# Nanobody replacements against a Corynebacterium XRE family regulator

The target is an XRE family transcriptional regulator from Corynebacterium.

Target sequence: MTYRLRADVLDEAIEITGAKSDDQLGQAFLDRTGQTVRNWRFGKTAPDLASVAKLQRITGRAFEDMVDIAETSAA

Starting nanobody, numbered sequentially: QVQLVESGGGLVQPGGRLRLSCAASGFIFSKQVIQWYRQSPGTERELVAAISGTGLETDYGDSVKGRFTISRDNAKTTVYLEMNSLKPEDTATYYCSAYIGGRDYWGRGTQVTVSS

Computed backbone of the complex, before any changes:
């Protein structure tokens, strides 16, 4: 089952942390490159559980509101 | 109901310009990444460009970097693709898309033909 980080989670994390970009969010708060964060944002890759947990702590979102599970993946 | 409607395609000469529009409705536009894809007959769809909900982050396919620019106007719920220095290989049907709630949504596409 494939999941994707909801892109507005990253927008919210940027607003909350005061980061100016995916680069700054990644480097300063996630120990990740900006390109890794952009890959999550544009659906090229899914974040690992540790990164999801860090984003959850930043945003305060319920875990189920942080990701979308592919609706048609079961077919 | 999610709707994405592309417009602005046409026939242009090599070196020409076009601006595509994607009018969106039925979802919270400012929260969603919007993407442009293109497809030529006999090929798979390829990513052309993507833009974040805020407009601050963008991505481009390698073949269009430096020639195409994606932008958005959240007040008009519209995404644009400005295409410059068009080449015959840019000939394709261009689609906008969004991934919402685990599902891909696609417009019907707009045809771009670059030919002398």
């Amino acid at each position: 089952m494939t999941y994707r980080l909801r892109a507005d989670v990253l927008d919210e994390a940027i607003e909350i942390t005061g980061a100016k970009s995916d680069d700054q969010l990644g480097q300063a708060f996630l120990d990740r490159t900006g390109q890794t964060v952009r890959n999550w944002r544009f659906g090229k890759t899914a974040p690992d559980l540790a990164s999801v947990a860090k984003l959850q702590r930043i945003t305060g979102r319920a875990f189920e509101d942080m990701v979308d599970i592919a609706e048609t993946s079961a077919a | 109901q999610v709707q994405l409607v592309e417009s602005g395609g046409g026939l242009v000469q090599p070196g020409g310009r076009l601006r595509l529009s994607c009018a969106a409705s039925g979802f919270i536009f400012s929260k969603q990444v919007i993407q442009w894809y293109r497809q030529s007959p006999g090929t798979e769809r390829e990513l052309v460009a993507a833009i974040s909900g805020t407009g601050l982050e963008t991505d481009y396919g390698d073949s269009v970097k430096g020639r195409f620019t994606i932008s958005r106007d959240n007040a008009k719920t519209t995404v644009y693709l400005e295409m410059n220095s068009l080449k015959p290989e840019d000939t394709a049907t261009y689609y906008c898309s969004a991934y919402i709630g685990g599902r891909d949504y696609w417009g019907r596409g707009t045809q771009v033909t670059v030919s002398s």

All structures and binding changes here are computed predictions, not laboratory measurements.

## CDR2 and CDR1 beside the target helices

The first mutant carries A50->G in CDR2, where the alanine rests against target F42. The replacement is predicted to improve binding, and this mutant becomes the reference. G50 only grazes F42, while binder Q35 gains a hydrogen bond to the F42 backbone. Removing the methyl group probably lets that part of the target settle closer.

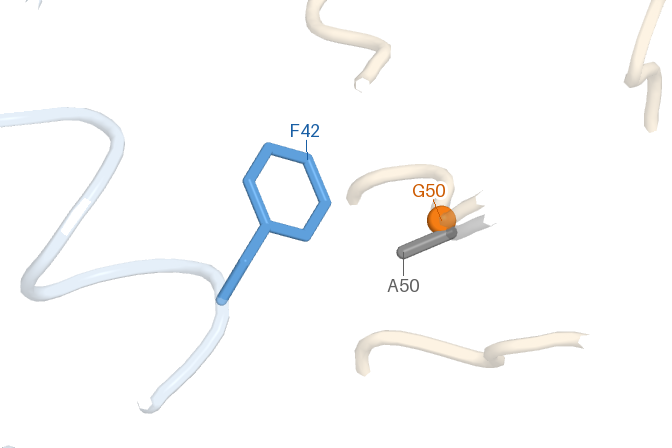
A50->G beside target F42, with the old side chain in gray, the new one in orange and target residues in blue. Each close-up shows one of several predicted models, with close polar atoms joined by dashes; a bond that most other predictions lack is treated as absent in the text.

E57->F removes a CDR2 glutamate that forms a salt bridge with target R38, lies against target D22 and R41, and hydrogen-bonds to the D22 backbone despite their like charges. Predicted binding is severely impaired, and the reference stands. No reliable complex emerges. Phenylalanine can make neither polar interaction, which may account for the loss in this background.

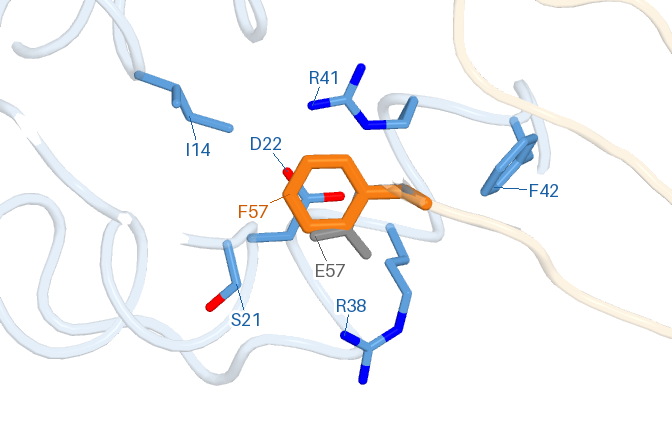
E57->F, overlaid on the reference pose, with target D22, R38, R41 and nearby residues.

In CDR1, Q32->E alters a residue that only brushes target A7. Binding is predicted to improve, so E32 joins G50 in the reference. The glutamate makes no persistent contact with the target, leaving the gain unexplained by contacts.

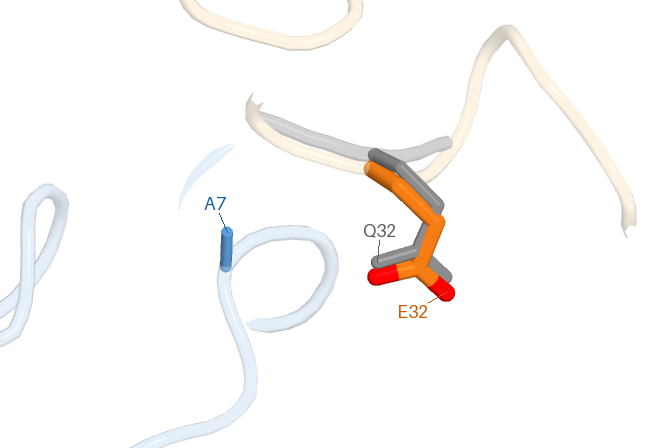
Q32->E near target A7.

## CDR3 and the target strands

Y99->L replaces the CDR3 tyrosine that lies against R4, in a target strand. The mutant is predicted to impair binding greatly and is discarded. It cannot be placed on the target with confidence. A flat aromatic ring is a good partner for arginine, and branched leucine may be a poor substitute.

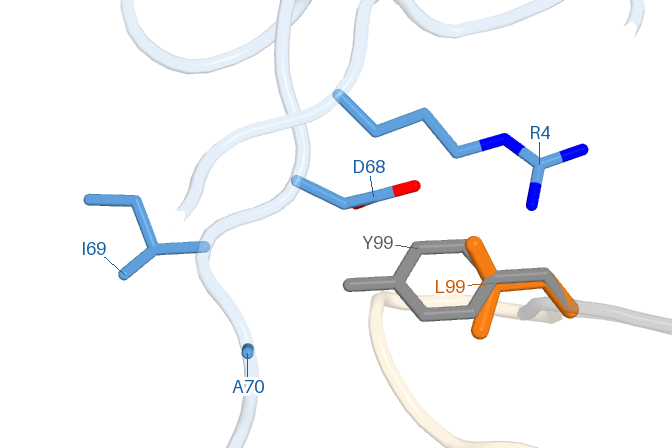
Y99->L, overlaid on the reference pose, with target R4, D68, I69 and A70.

G102->K adds a long, charged side chain where the CDR3 backbone hydrogen-bonds to the backbone of target E71. A large loss of binding is predicted, and G102 stays. The binding mode becomes uncertain. Although lysine could complement the nearby acidic residues, this close backbone pairing may need the small size or flexibility of glycine.

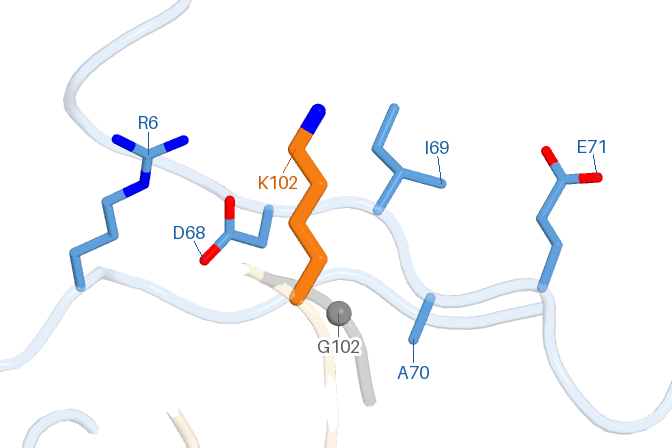
G102->K with target R6 and residues D68 to E71.

Y99->H puts a smaller, more polar ring in place of the tyrosine at target R4. This is predicted to impair binding, though less than leucine does, and it is not kept. H99 still lies against R4, and binder V33 gains contact with target R41. The order of tyrosine, histidine and leucine suggests that R4 prefers an aromatic partner, particularly the larger one.

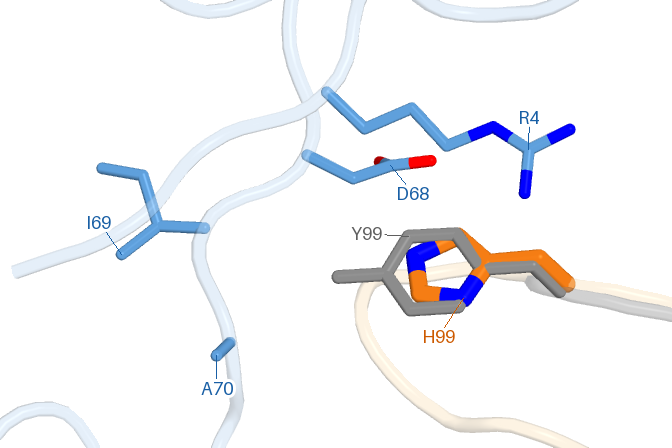
Y99->H with target R4, D68, I69 and A70.

## CDR2 around target F42

I51->Y enlarges a CDR2 residue that has only marginal contact with target F42. Predicted binding falls sharply, so the isoleucine remains. The mutant yields no dependable pose. Position 51 usually points into the nanobody core, and a bulky ring there may distort the base of the loop.

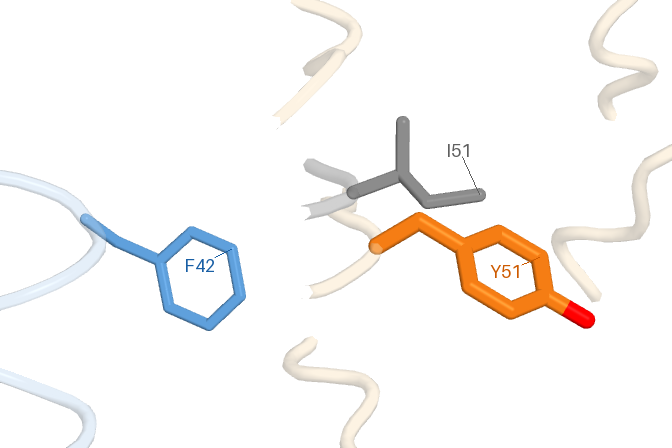
I51->Y near target F42.

The next mutant combines G50->A, at the glycine that grazes target F42, with L56->R, at a CDR2 leucine without lasting target contact. The pair is predicted to impair binding and is dropped. A50 rests on F42 again, and R56 finds no steady partner. Binder Q35 loses its hydrogen bond to F42, while binder R103 loses its packing and salt bridge with target E71. The Q35 change mirrors the first mutant and points to the alanine, but a contribution from R56 cannot be excluded.

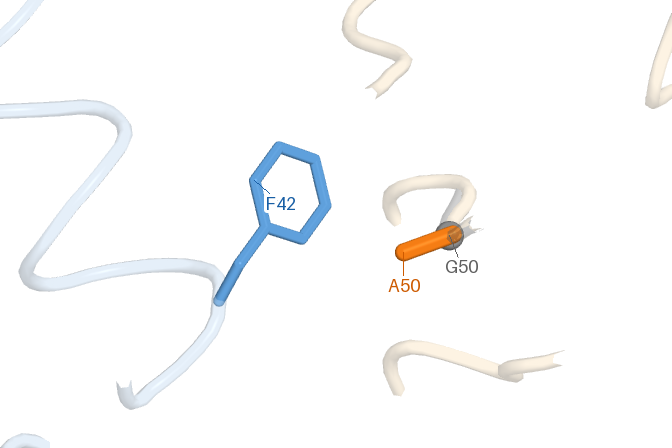
G50->A beside target F42.

I51->R introduces a charge at the isoleucine on the fringe of target F42. The prediction is a severe impairment of binding, and the reference is unchanged. R51 remains just as peripheral, and binder E57 gains contact with F42, neither of which explains the loss. Together with the tyrosine result, this suggests that I51 supports CDR2 as a compact hydrophobic residue.

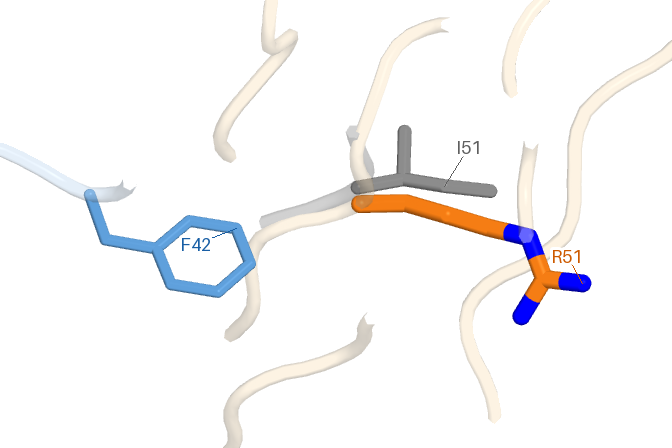
I51->R near target F42.

## CDR3 and CDR1 at acidic and aromatic sites

G101->D changes a CDR3 glycine that lightly touches target D68 and E71. It is predicted to impair binding heavily and is not carried forward. D101 sits close to the like charge of D68, and both binder G102 and binder R103 lose their interactions with E71. Repulsion plausibly pushes the loop away from this acidic stretch.

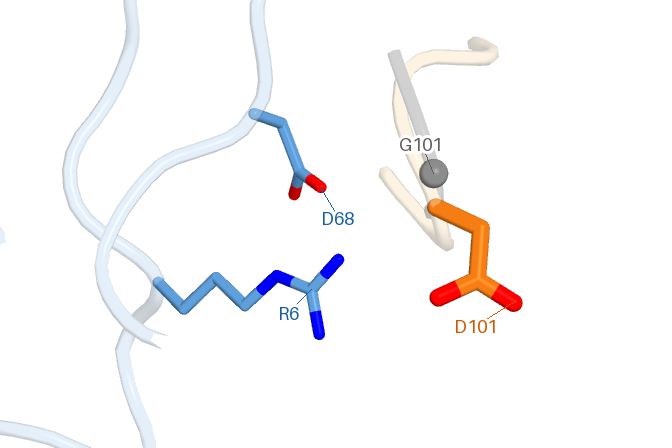
G101->D with target R6 and D68.

In CDR1, K31->Y replaces the lysine lying against D8, in a target helix. Binding is predicted to be much weaker, so K31 is retained. Y31 still touches D8, binder V33 reaches target R41, and the binder G101 backbone gains a hydrogen bond to target D68. These additions evidently do not compensate, perhaps because a positive charge near D8 matters more.

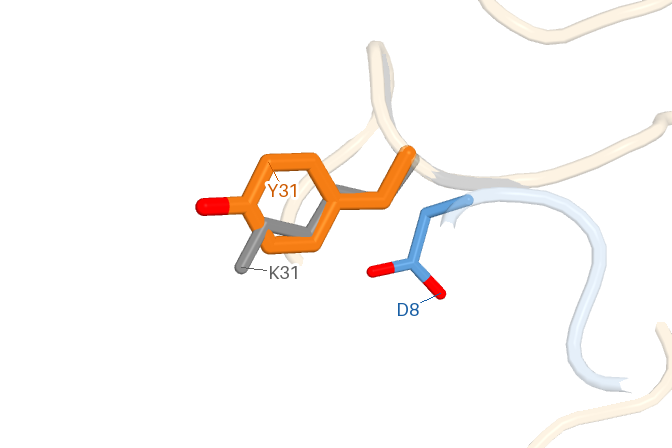
K31->Y beside target D8.

V33->N makes polar a CDR1 position that sits against the ring of target F42. This mutant is also predicted to impair binding strongly and is set aside. N33 touches target R41 and F42 and hydrogen-bonds to the R41 backbone. Binder E57 meets target S21, and binder D59 hydrogen-bonds to the target's Q35. The binder's own Q35 now leans on F42 but loses its hydrogen bond, while binder K31 and T54 part from target D8 and D11. The interface appears to shift, trading its established anchors for less useful contacts.

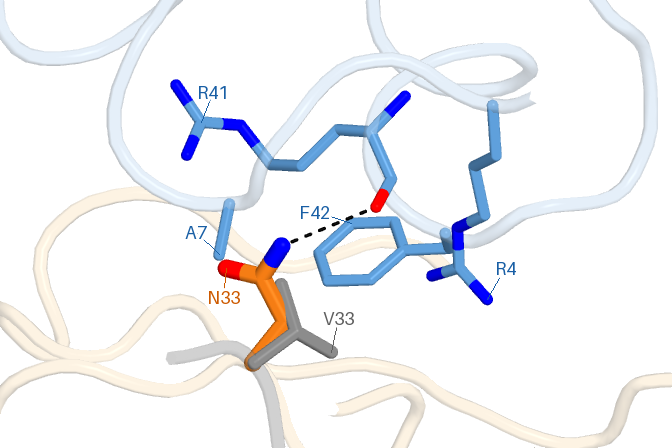
V33->N with target R4, A7, R41 and F42.

V33->E and G50->V together alter the valine resting on target F42 and the glycine at its edge. A steep decline in binding is predicted, and neither replacement is kept. No credible arrangement of the two chains is found. A charge against the ring and added bulk at position 50 could each be harmful, but this mutant does not separate them.

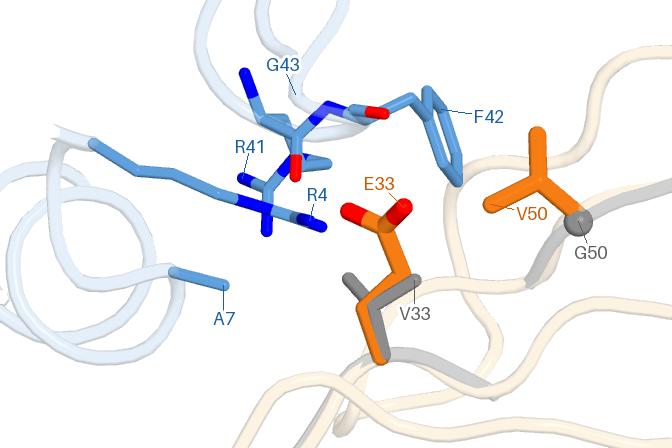
V33->E and G50->V, overlaid on the reference pose, with target F42 and its neighbors R4, A7, R41 and G43.

## CDR2 and the adjoining loops

L56->K is paired with E57->F. The leucine has no stable target contact, whereas the glutamate engages target D22, R38 and R41. The double mutant is predicted to improve binding and becomes the reference. F57 spreads across target I14, S21, D22 and R41, K56 has no steady partner, and binder S52 loses contact with R41.

The ring plausibly gains nonpolar contact while removing a negative charge beside D22. However, E57->F is strongly unfavorable in the earlier mutant, which lacks both E32 and K56. Its effect therefore seems to depend on the surrounding sequence, and neither new replacement can take the credit alone.

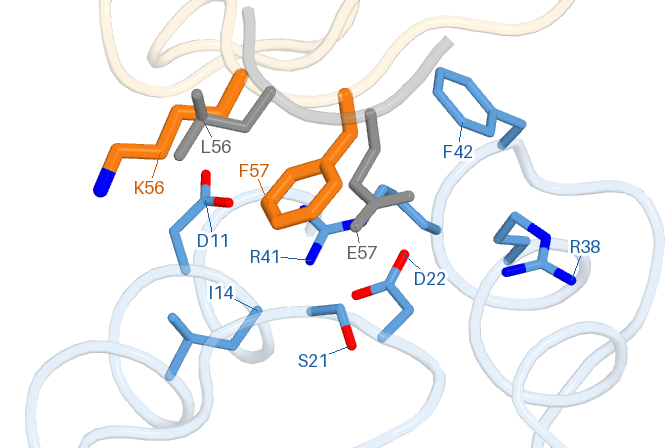
L56->K and E57->F with target I14, S21, D22, R41 and nearby residues.

K31->N and F57->W change the lysine at target D8 and the ring spanning target I14, S21, D22 and R41. Predicted binding is greatly impaired, and the reference holds. The mutant has no trustworthy pose. Losing the positive charge would fit the K31->Y result, and tryptophan may be too large, but their separate effects are unknown.

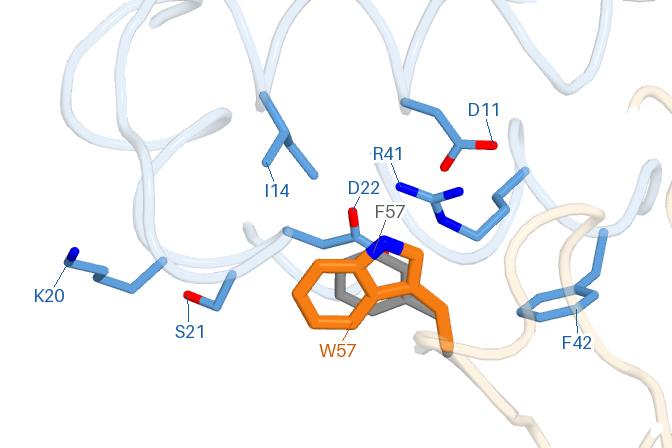
F57->W with target I14, S21, D22, R41 and nearby residues.

G53->A, at a CDR2 glycine that skims target D11, accompanies G102->P, at the backbone link to target E71. Together they are predicted to impair binding severely, and both glycines stay. The complex cannot be modeled with confidence. Proline restricts the backbone and lacks an amide hydrogen, so it could disrupt the E71 pairing, although A53 may also contribute.

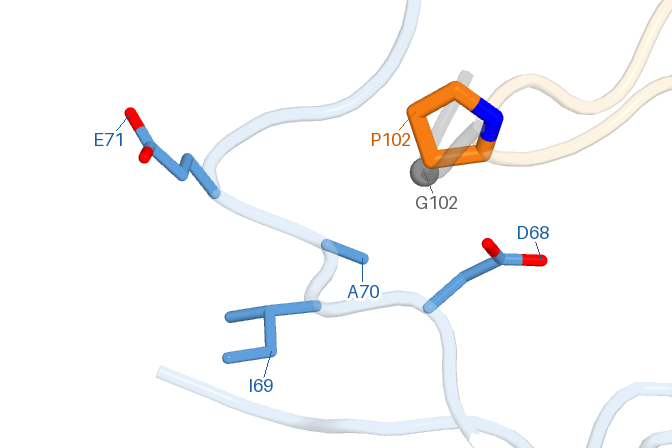
G102->P with target residues D68 to E71.

T58->V exchanges a hydroxyl for a methyl group at a CDR2 position in faint contact with target F42. Predicted binding is essentially unchanged, and the reference keeps T58. V58 makes similarly little contact, suggesting that the hydroxyl contributes little here.

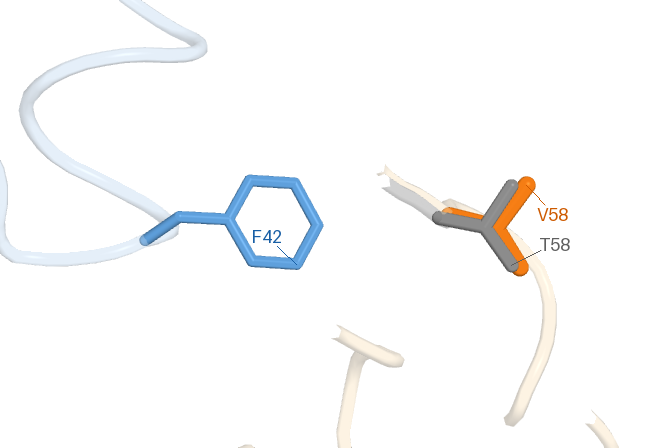
T58->V near target F42.

## The assembled interface

The best design carries Q32->E, A50->G, L56->K and E57->F. It is predicted to bind much better than the starting nanobody, with moderate confidence in the modeled interface.

Final sequence: QVQLVESGGGLVQPGGRLRLSCAASGFIFSKEVIQWYRQSPGTERELVAGISGTGKFTDYGDSVKGRFTISRDNAKTTVYLEMNSLKPEDTATYYCSAYIGGRDYWGRGTQVTVSS

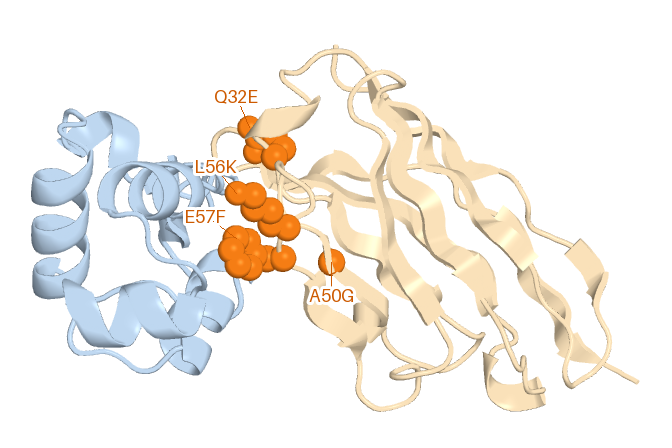
The final complex, with the target in pale blue, the binder in pale orange and side chains that differ from the start as orange spheres.

The predictions favor a close fit around target F42. On the binder, this involves nonpolar V33, which also touches target A7, a glycine at position 50, and Q35 bonded to the F42 backbone. Binder D59 lies against F42 too and forms a salt bridge with target K44. Along the helices, binder K31 offers a positive charge near target D8, and binder T54 meets target D11. Binder F57 covers target I14, S21, D22 and R41, but is favored only in the design that also has E32 and K56.

In CDR3, the predictions favor tyrosine at position 99 against target R4, and glycines at 101 and 102, with the G102 backbone and R103 engaging target E71. They disfavor an acidic side chain near target D68, a polar residue at binder position 33, added bulk at 50 or 102, and large replacements for I51. Additional contacts bring no predicted benefit when they come at the cost of these features.